The target is an antibiotic biosynthesis monooxygenase from Rhodobacterales.

Target sequence: MIIRIFQVLVRPGKESAFSDFFHRTAIPLMRGTDGIISVLPGAARPESPREFSFVMVWKDIDALKRFAGEDYQNPHIDPAEAELVQSRSIKHYDLVQNTTHGKGFESTESL

Starting minibinder: QEISEDSPEMRRARRIARRLARRLRSKGPIKVRSHEGRLYFMFPVGEDGDEFAIPFNQIMAAEKALLSQ

Predicted structure:
């Protein structure tokens, strides 16, 4: 399984507008995406009011490539968003799974 | 190396964008742009003309669940 962390930093003064978009549009899109195991939407905290994130777990690399293309590490920035988005970051990691306490299913045996 | 405005890909993408705008109750139209040979869905953000770009492939991965039959 693949962890994908997407982060966006919006320009000053765009926080409320982007927060509305994040909750109304971005979250539903990500929750509906084929091949995602888990989506952890991260809305801005008071100490970092311009930062938003998605922490995603993808089934496998093929599912991620169907979503993001063969060049899945490329952020694919469109210049038209420059007035809204200051920067973004995309990172990928292999998921190291943990045993679930009190569960009735098997995931991984190792700790 | 723009994708033509008359292309089947552009026409299909605009049809999907109209359906998404209704489904998500978007505050404005979702536009389709071509940049560097890729299609983007341009989502309105706020009321000042700001837009957030999401690549076509990412929208297509979510289309089935959002635009359910």
């Amino acid at each position: 399984m693949i962890i994908r962390i997407f982060q966006v930093l919006v320009r000053p003064g765009k926080e409320s507008a982007f927060s509305d978009f994040f909750h109304r549009t971005a979250i539903p899109l990500m929750r509906g995406t084929d091949g995602i195991i888990s989506v952890l939407p991260g809305a801005a905290r008071p100490e970092s009011p311009r930062e938003f994130s998605f922490v995603m777990v993808w089934k496998d690399i093929d599912a991620l490539k169907r979503f993001a293309g063969e060049d899945y590490q490329n952020p694919h920035i469109d210049p038209a968003e420059a007035e809204l988005v200051q920067s973004r970051s995309i990172k990928h990691y292999d998921l190291v799974q943990n045993t679930t306490h009190g569960k009735g299913f098997e995931s991984t045996e190792s700790l | 190396q723009e994708i033509s405005e008359d292309s089947p890909e552009m026409r299909r993408a605009r049809r999907i964008a109209r359906r998404l705008a209704r489904r998500l109750r978007s505050k404005g139209p979702i536009k389709v742009r071509s940049h560097e040979g890729r299609l983007y869905f341009m989502f309105p953000v706020g009321e000042d003309g700001d837009e957030f770009a999401i690549p076509f492939n990412q929208i297509m991965a979510a289309e089935k669940a959002l635009l359910s039959q």

All structures and binding effects described here are computed predictions, not experimental measurements.

## Step 1: Positions 45 and 54

The first variant carries Val45→Asp and Ile54→Leu, and the predicted verdict is an impaired binder. Val45, in a binder loop, rests against the target's Ala17, Phe18, Phe21 and Leu84. Aspartate only grazes target Ala17 and Asp20, probably because a charge suits this hydrophobic patch poorly. Leu54, on the binder's third strand, gains firmer contact with target Phe21. The starting design remains the incumbent, the best so far.

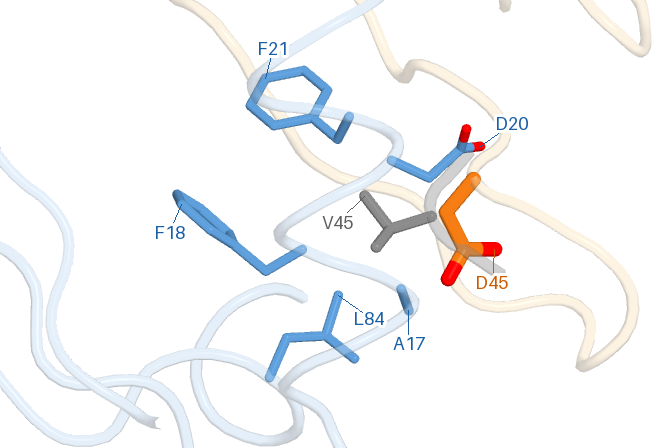
Val45→Asp near target Ala17, Phe18, Phe21 and Leu84, with the old side chain gray, the new one orange and target residues blue. Each close-up shows one of several predicted models, with close polar atoms joined by dashes; the description keeps to bonds found in a majority of the models.

## Step 2: Positions 35 and 52

With His35→Leu and Phe52→Leu, predicted binding holds about steady. On the binder's first strand, His35 lies against target Asp78 and Pro79, whereas leucine merely brushes Asp78. On its third strand, Leu52 keeps the phenylalanine's contacts with target Phe18, Phe21 and Leu84 but trades Val85 and Arg88 for Glu81. New contacts elsewhere, including those of binder Leu24 with target Arg24 and Thr25, may compensate. Neither mutation is kept.

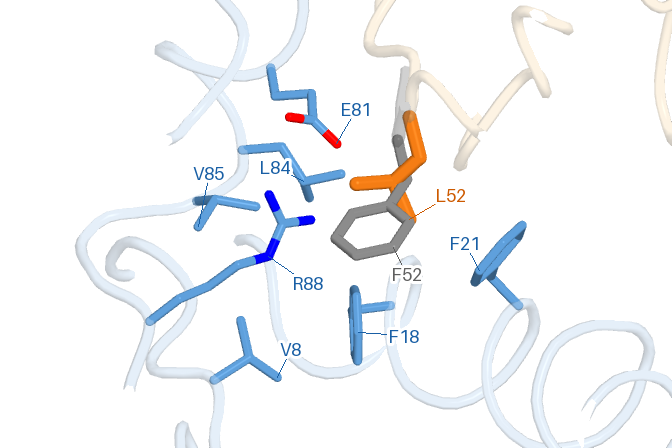
Phe52→Leu among target Phe18, Phe21, Glu81, Leu84, Val85 and Arg88.

## Step 3: Positions 27, 45 and 62

Given Lys27→Arg, Val45→Lys and Ala62→Tyr, affinity is expected to fall sharply. In the incumbent, loop residue Lys27 pairs with target Asp20, and Ala62, on the second helix, touches target Leu29. The variant cannot be placed reliably, so its contacts are unknown. A charge in place of binder Val45 and crowding by the tyrosine are both plausible causes. The incumbent stays.

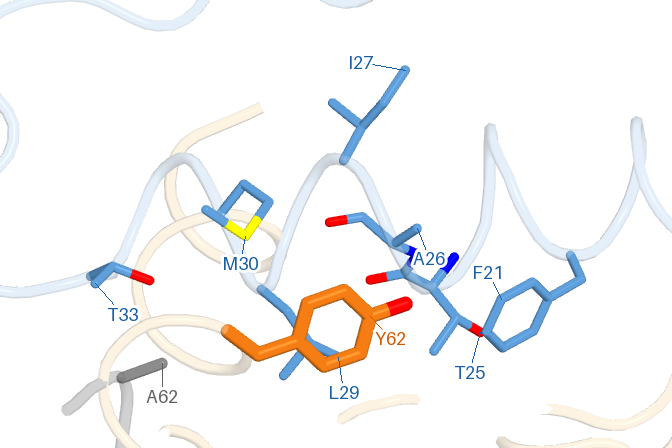
Ala62→Tyr, laid onto the earlier design's pose, near target Thr25, Leu29, Met30 and Thr33.

## Step 4: Positions 45 and 62

For Val45→Phe with Ala62→Arg, the computed verdict is a severely impaired binder. Binder Phe45 meets the same target residues as valine, while Arg62 adds hydrogen bonds to target Thr33 and the nearby backbone. Elsewhere, the binder's strands lose packing against target Asp78 and Ala80. The larger side chains may shift the binder, gaining local contacts at the expense of distant ones. Both are discarded.

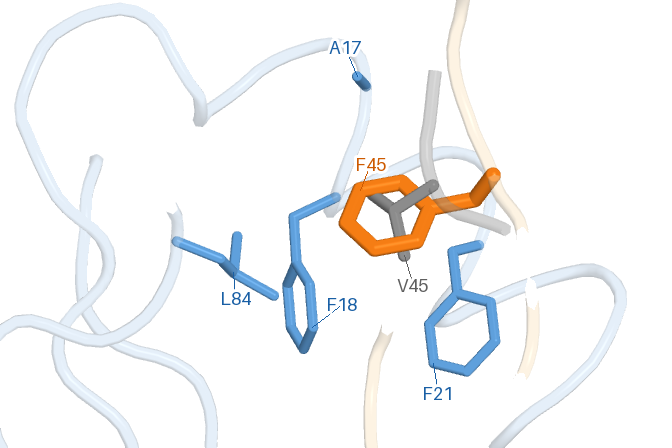
Val45→Phe beside target Ala17, Phe18, Phe21 and Leu84.

## Step 5: Positions 27 and 52

With Lys27→Arg and Phe52→Leu, modelled binding weakens. Binder Arg27 preserves the salt bridge to target Asp20 but approaches target Arg24, a like charge. Binder Leu52 again trades target Val85 and Arg88 for Glu81, and now loses Phe18 too. Since this leucine is tolerated in step 2, its effect may depend on its partner mutation, or charge repulsion may be responsible. The incumbent stands.

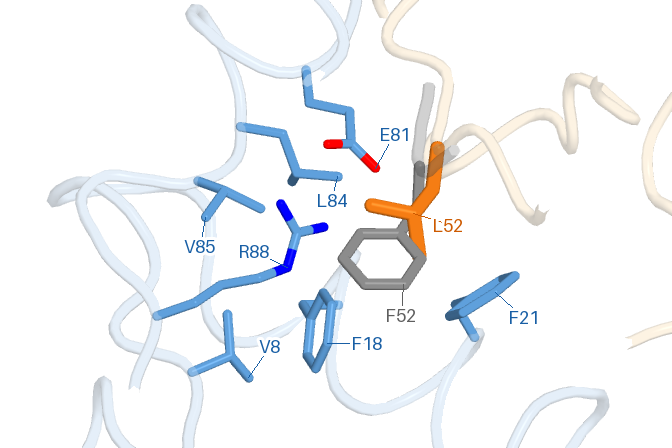
Phe52→Leu with target Phe18, Phe21, Glu81 and Leu84.

## Step 6: Positions 45 and 50

In the event of Val45→Trp and Asp50→Thr, affinity is predicted to drop steeply. Asp50, in a binder loop, forms a salt bridge with target Lys14 and touches Leu84. No dependable complex emerges for the variant. Threonine cannot supply the charge, and tryptophan may be too large for the valine's place, but their effects cannot be separated. Neither is retained.

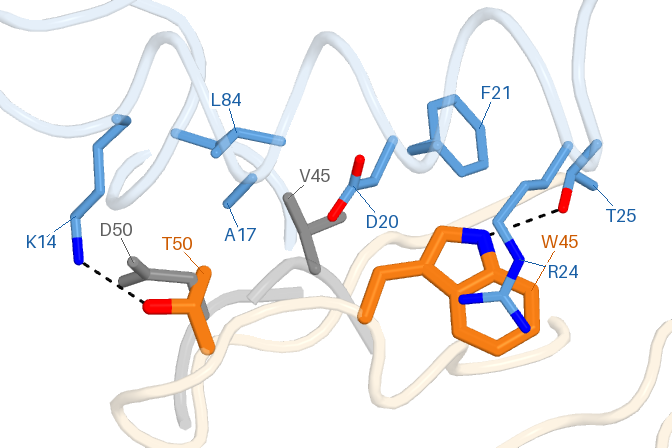
Val45→Trp and Asp50→Thr near target Lys14, Ala17, Phe21 and Leu84.

## Step 7: Positions 53, 58 and 66

The variant with Ala53→Trp, Gln58→Lys and Leu66→Phe is predicted to be a much poorer binder. In the incumbent, third-strand Ala53 touches target Asp78 and makes a backbone hydrogen bond to Glu81. On the binder's second helix, Gln58 meets target Phe67, and Leu66 meets target Pro28 and Leu29. The variant's placement is too uncertain to show what changes, though the added rings may crowd the interface. The incumbent remains.

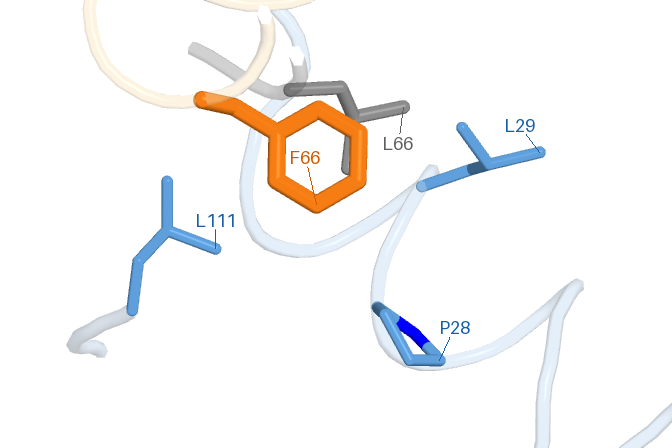
Leu66→Phe with target Pro28, Leu29 and Leu111.

## Step 8: Positions 35 and 62

With His35→Tyr and Ala62→Arg, predicted binding improves. Binder Tyr35 keeps a ring against target Asp78 and Pro79. Where binder Ala62 reaches only target Leu29, arginine also reaches Met30, Thr33 and Phe67 and hydrogen-bonds to the Leu29 backbone. Binder Phe52 gains target Phe6, while binder Ala61 loses its backbone bond to target Asp34.

Neither mutation is isolated, but Arg62 can evidently be accommodated, which casts suspicion on Phe45 in step 4. This variant becomes the incumbent.

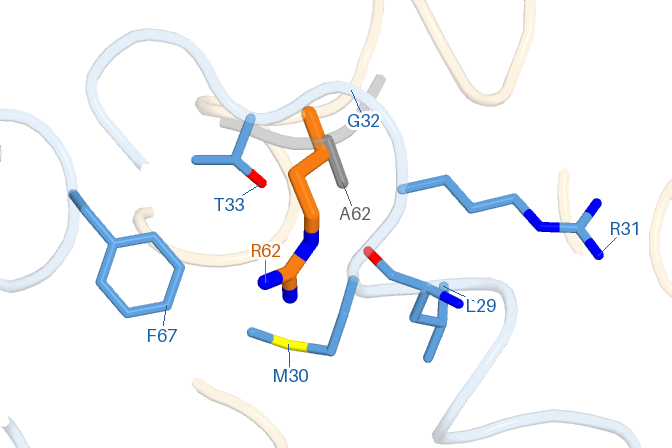
Ala62→Arg among target Leu29, Met30, Thr33 and Phe67.

## Step 9: Positions 31 and 62

After Lys31→Arg and Arg62→Ala, affinity is expected to increase. Position 31, on the binder's first strand, has no lasting contact with the target as either residue. Restoring binder Ala62 gives up the arginine's hydrogen bond and all its packing except against target Leu29. The contacts do not explain this gain. The new incumbent differs from the start by Arg31 and Tyr35.

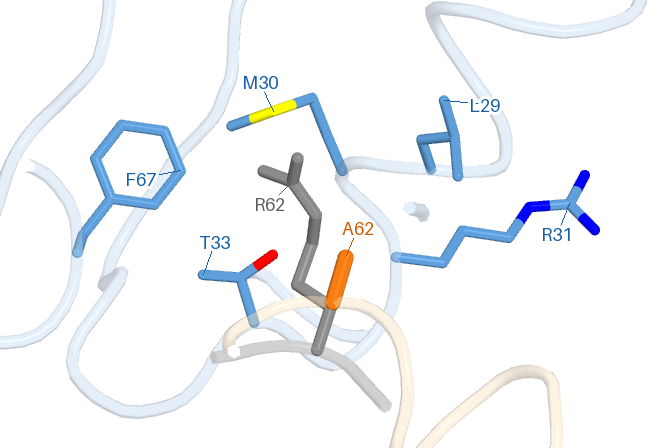
Arg62→Ala beside target Leu29, Met30, Thr33 and Phe67.

## Step 10: Positions 45 and 50

For Val45→Phe with Asp50→Glu, the predicted verdict is a greatly impaired binder. The incumbent's loop engages the target's hydrophobic patch and Lys14, but the variant has no trustworthy bound arrangement. Glutamate retains the charge, and phenylalanine at binder position 45 again accompanies a large loss, so excess bulk is a reasonable suspect. Both mutations are dropped.

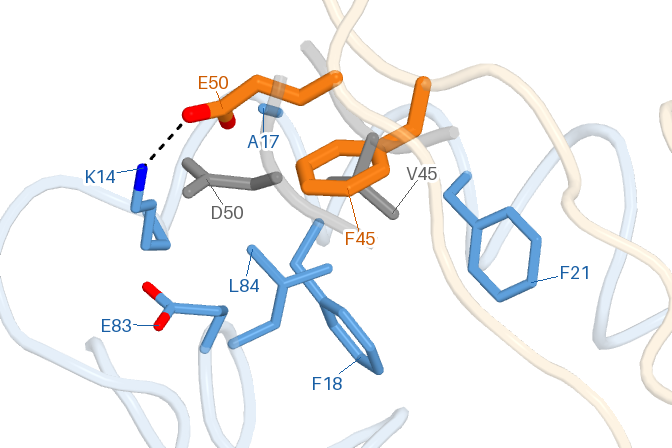
Val45→Phe and Asp50→Glu near target Lys14, Phe18, Phe21 and Leu84.

## Step 11: Positions 4, 50 and 53

With Ser4→Glu, Asp50→Glu and Ala53→Phe, computed binding weakens greatly. Binder loop position 4 has no stable target contact before or after, and Glu50 keeps the salt bridge to target Lys14. The incumbent's Ala53 makes backbone hydrogen bonds to target Glu81 and Arg88. Phenylalanine keeps only the first, while pressing against target His76, Glu81 and Arg88. Binder Arg33 and Tyr35 lose packing against target Asp78, suggesting that the ring displaces the sheet. The incumbent holds.

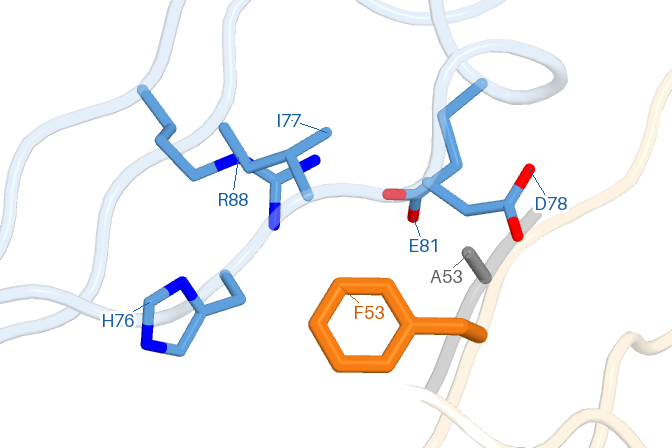
Ala53→Phe among target His76, Asp78, Glu81 and Arg88.

## Step 12: Positions 51, 53 and 65

Given Glu51→Ser, Ala53→Met and Ala65→Gln, affinity is predicted to decrease sharply. Binder position 51, on the third strand, only skims the target either way, and position 65, on the second helix, still touches target Gly32. Binder Met53 meets target His76 and Glu81 but loses the backbone bond to Arg88. The same first-strand contacts disappear as in step 11, again pointing to bulk at position 53. Nothing is carried forward.

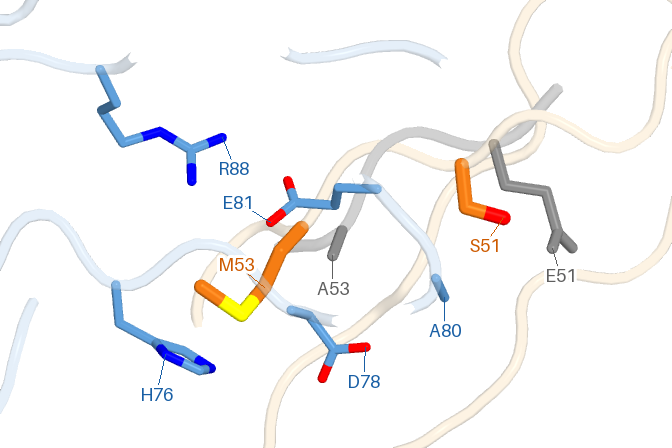
Ala53→Met and Glu51→Ser near target His76, Ala80, Glu81 and Arg88.

## Step 13: Positions 42 and 65

The Met42→Phe and Ala65→Pro variant is modelled as a far weaker binder. On the binder's second strand, Phe42 adds target Asp78 to the methionine's contact with Ala80, but binder Arg33 loses its packing against both. Binder Pro65 loses the contact with target Gly32 and, lacking a backbone NH, may distort its helix. Either mutation could be responsible, and the incumbent stays.

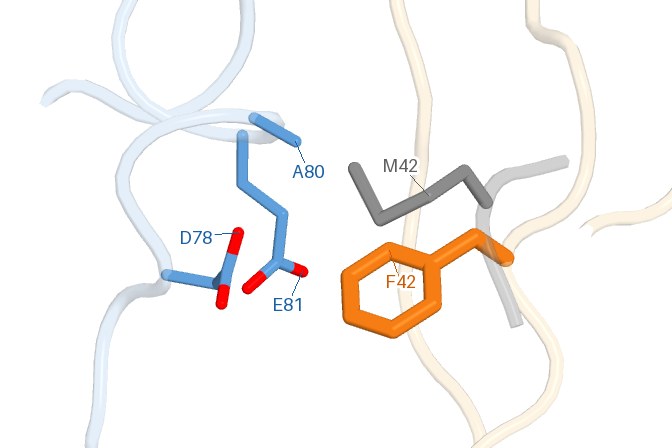
Met42→Phe beside target Asp78, Ala80 and Glu81.

## Step 14: Positions 24, 35 and 66

With Leu24→Phe, Tyr35→His and Leu66→Ile, predicted binding improves. On the binder's first helix, Leu24 only grazes target Thr25 and Leu29, whereas phenylalanine settles against Thr25 and Pro28. Binder His35 retains target Asp78 and Pro79, and binder Ile66 retains target Leu29, although binder Phe43 and Ala62 lose that leucine. The new ring plausibly fills spare room, but cannot be credited alone. All three mutations enter the incumbent.

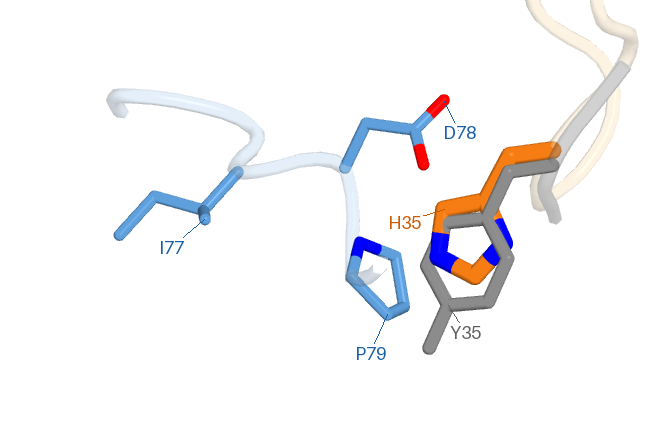
Tyr35→His with target Ile77, Asp78 and Pro79.

## Step 15: Positions 24 and 33

In the event of Phe24→Leu and Arg33→Met, affinity is expected to fall steeply. Binder Leu24 gives up target Pro28 and scarcely reaches Thr25. On the binder's first strand, Met33 still touches target Asp78 but loses the arginine's salt bridge to it, along with the contact with Ala80. Binder His35 and Tyr40 also lose contacts nearby. Lost packing and lost charge pairing may both contribute, and neither mutation is kept.

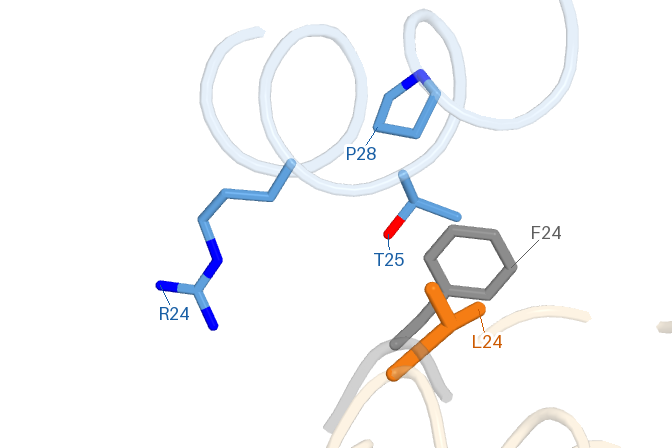
Phe24→Leu near target Arg24, Thr25 and Pro28.

## Step 16: Positions 45, 53 and 65

For Val45→Ile, Ala53→Thr and Ala65→Ser, the predicted verdict is an impaired binder. Binder Ile45 loses target Phe18, while binder Ser65 keeps target Gly32. Binder Thr53 gains packing against target Asp78 and Glu81 and another hydrogen bond to Glu81, but loses the backbone bond to Arg88. The binder's first strand again sheds contacts, so even modest enlargements may disturb the fit. The incumbent is unchanged.

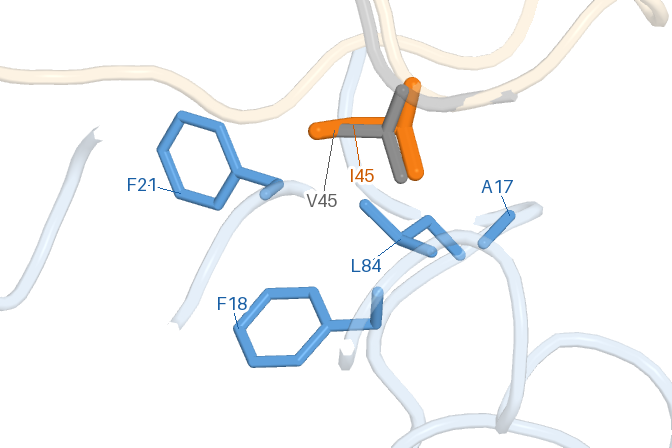
Val45→Ile beside target Ala17, Phe18, Phe21 and Leu84.

## What the target favors

The best design is the incumbent from step 14, predicted to bind far better than the start. Its net mutations are Leu24→Phe, Lys31→Arg and Leu66→Ile.

Final sequence: QEISEDSPEMRRARRIARRLARRFRSKGPIRVRSHEGRLYFMFPVGEDGDEFAIPFNQIMAAEKAILSQ

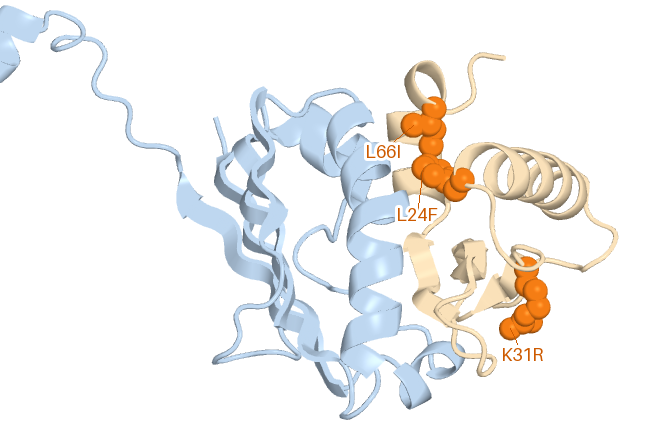
The whole final complex, with the target pale blue, the binder pale orange and side chains that differ from the start as orange spheres.

The predictions favor hydrophobic side chains of fitting size against the target's nonpolar surface. Binder Val45 and Phe52 cover target Phe18, Phe21 and Leu84, with binder Phe43 alongside on target Phe21 and Thr25. An aromatic ring at binder position 24 reaches target Thr25 and Pro28, and binder Ile59 and Ile66 supply aliphatic packing against target Leu29.

At the polar sites, the favored design pairs charges: binder Arg33 with target Asp78, binder Arg38 with target Asp71, and binder Asp50 with target Lys14. It also keeps rings at binder positions 35 and 40 against target Asp78, and small alanines at binder positions 53 and 65.

The predictions argue against charge or extra bulk at binder position 45, larger side chains at 53, loss of the positive charge at 33, and proline in the second helix. Because every step combines mutations, each of these preferences is an inference, best supported for valine at 45 and alanine at 53, where every replacement tried accompanies weaker predicted binding.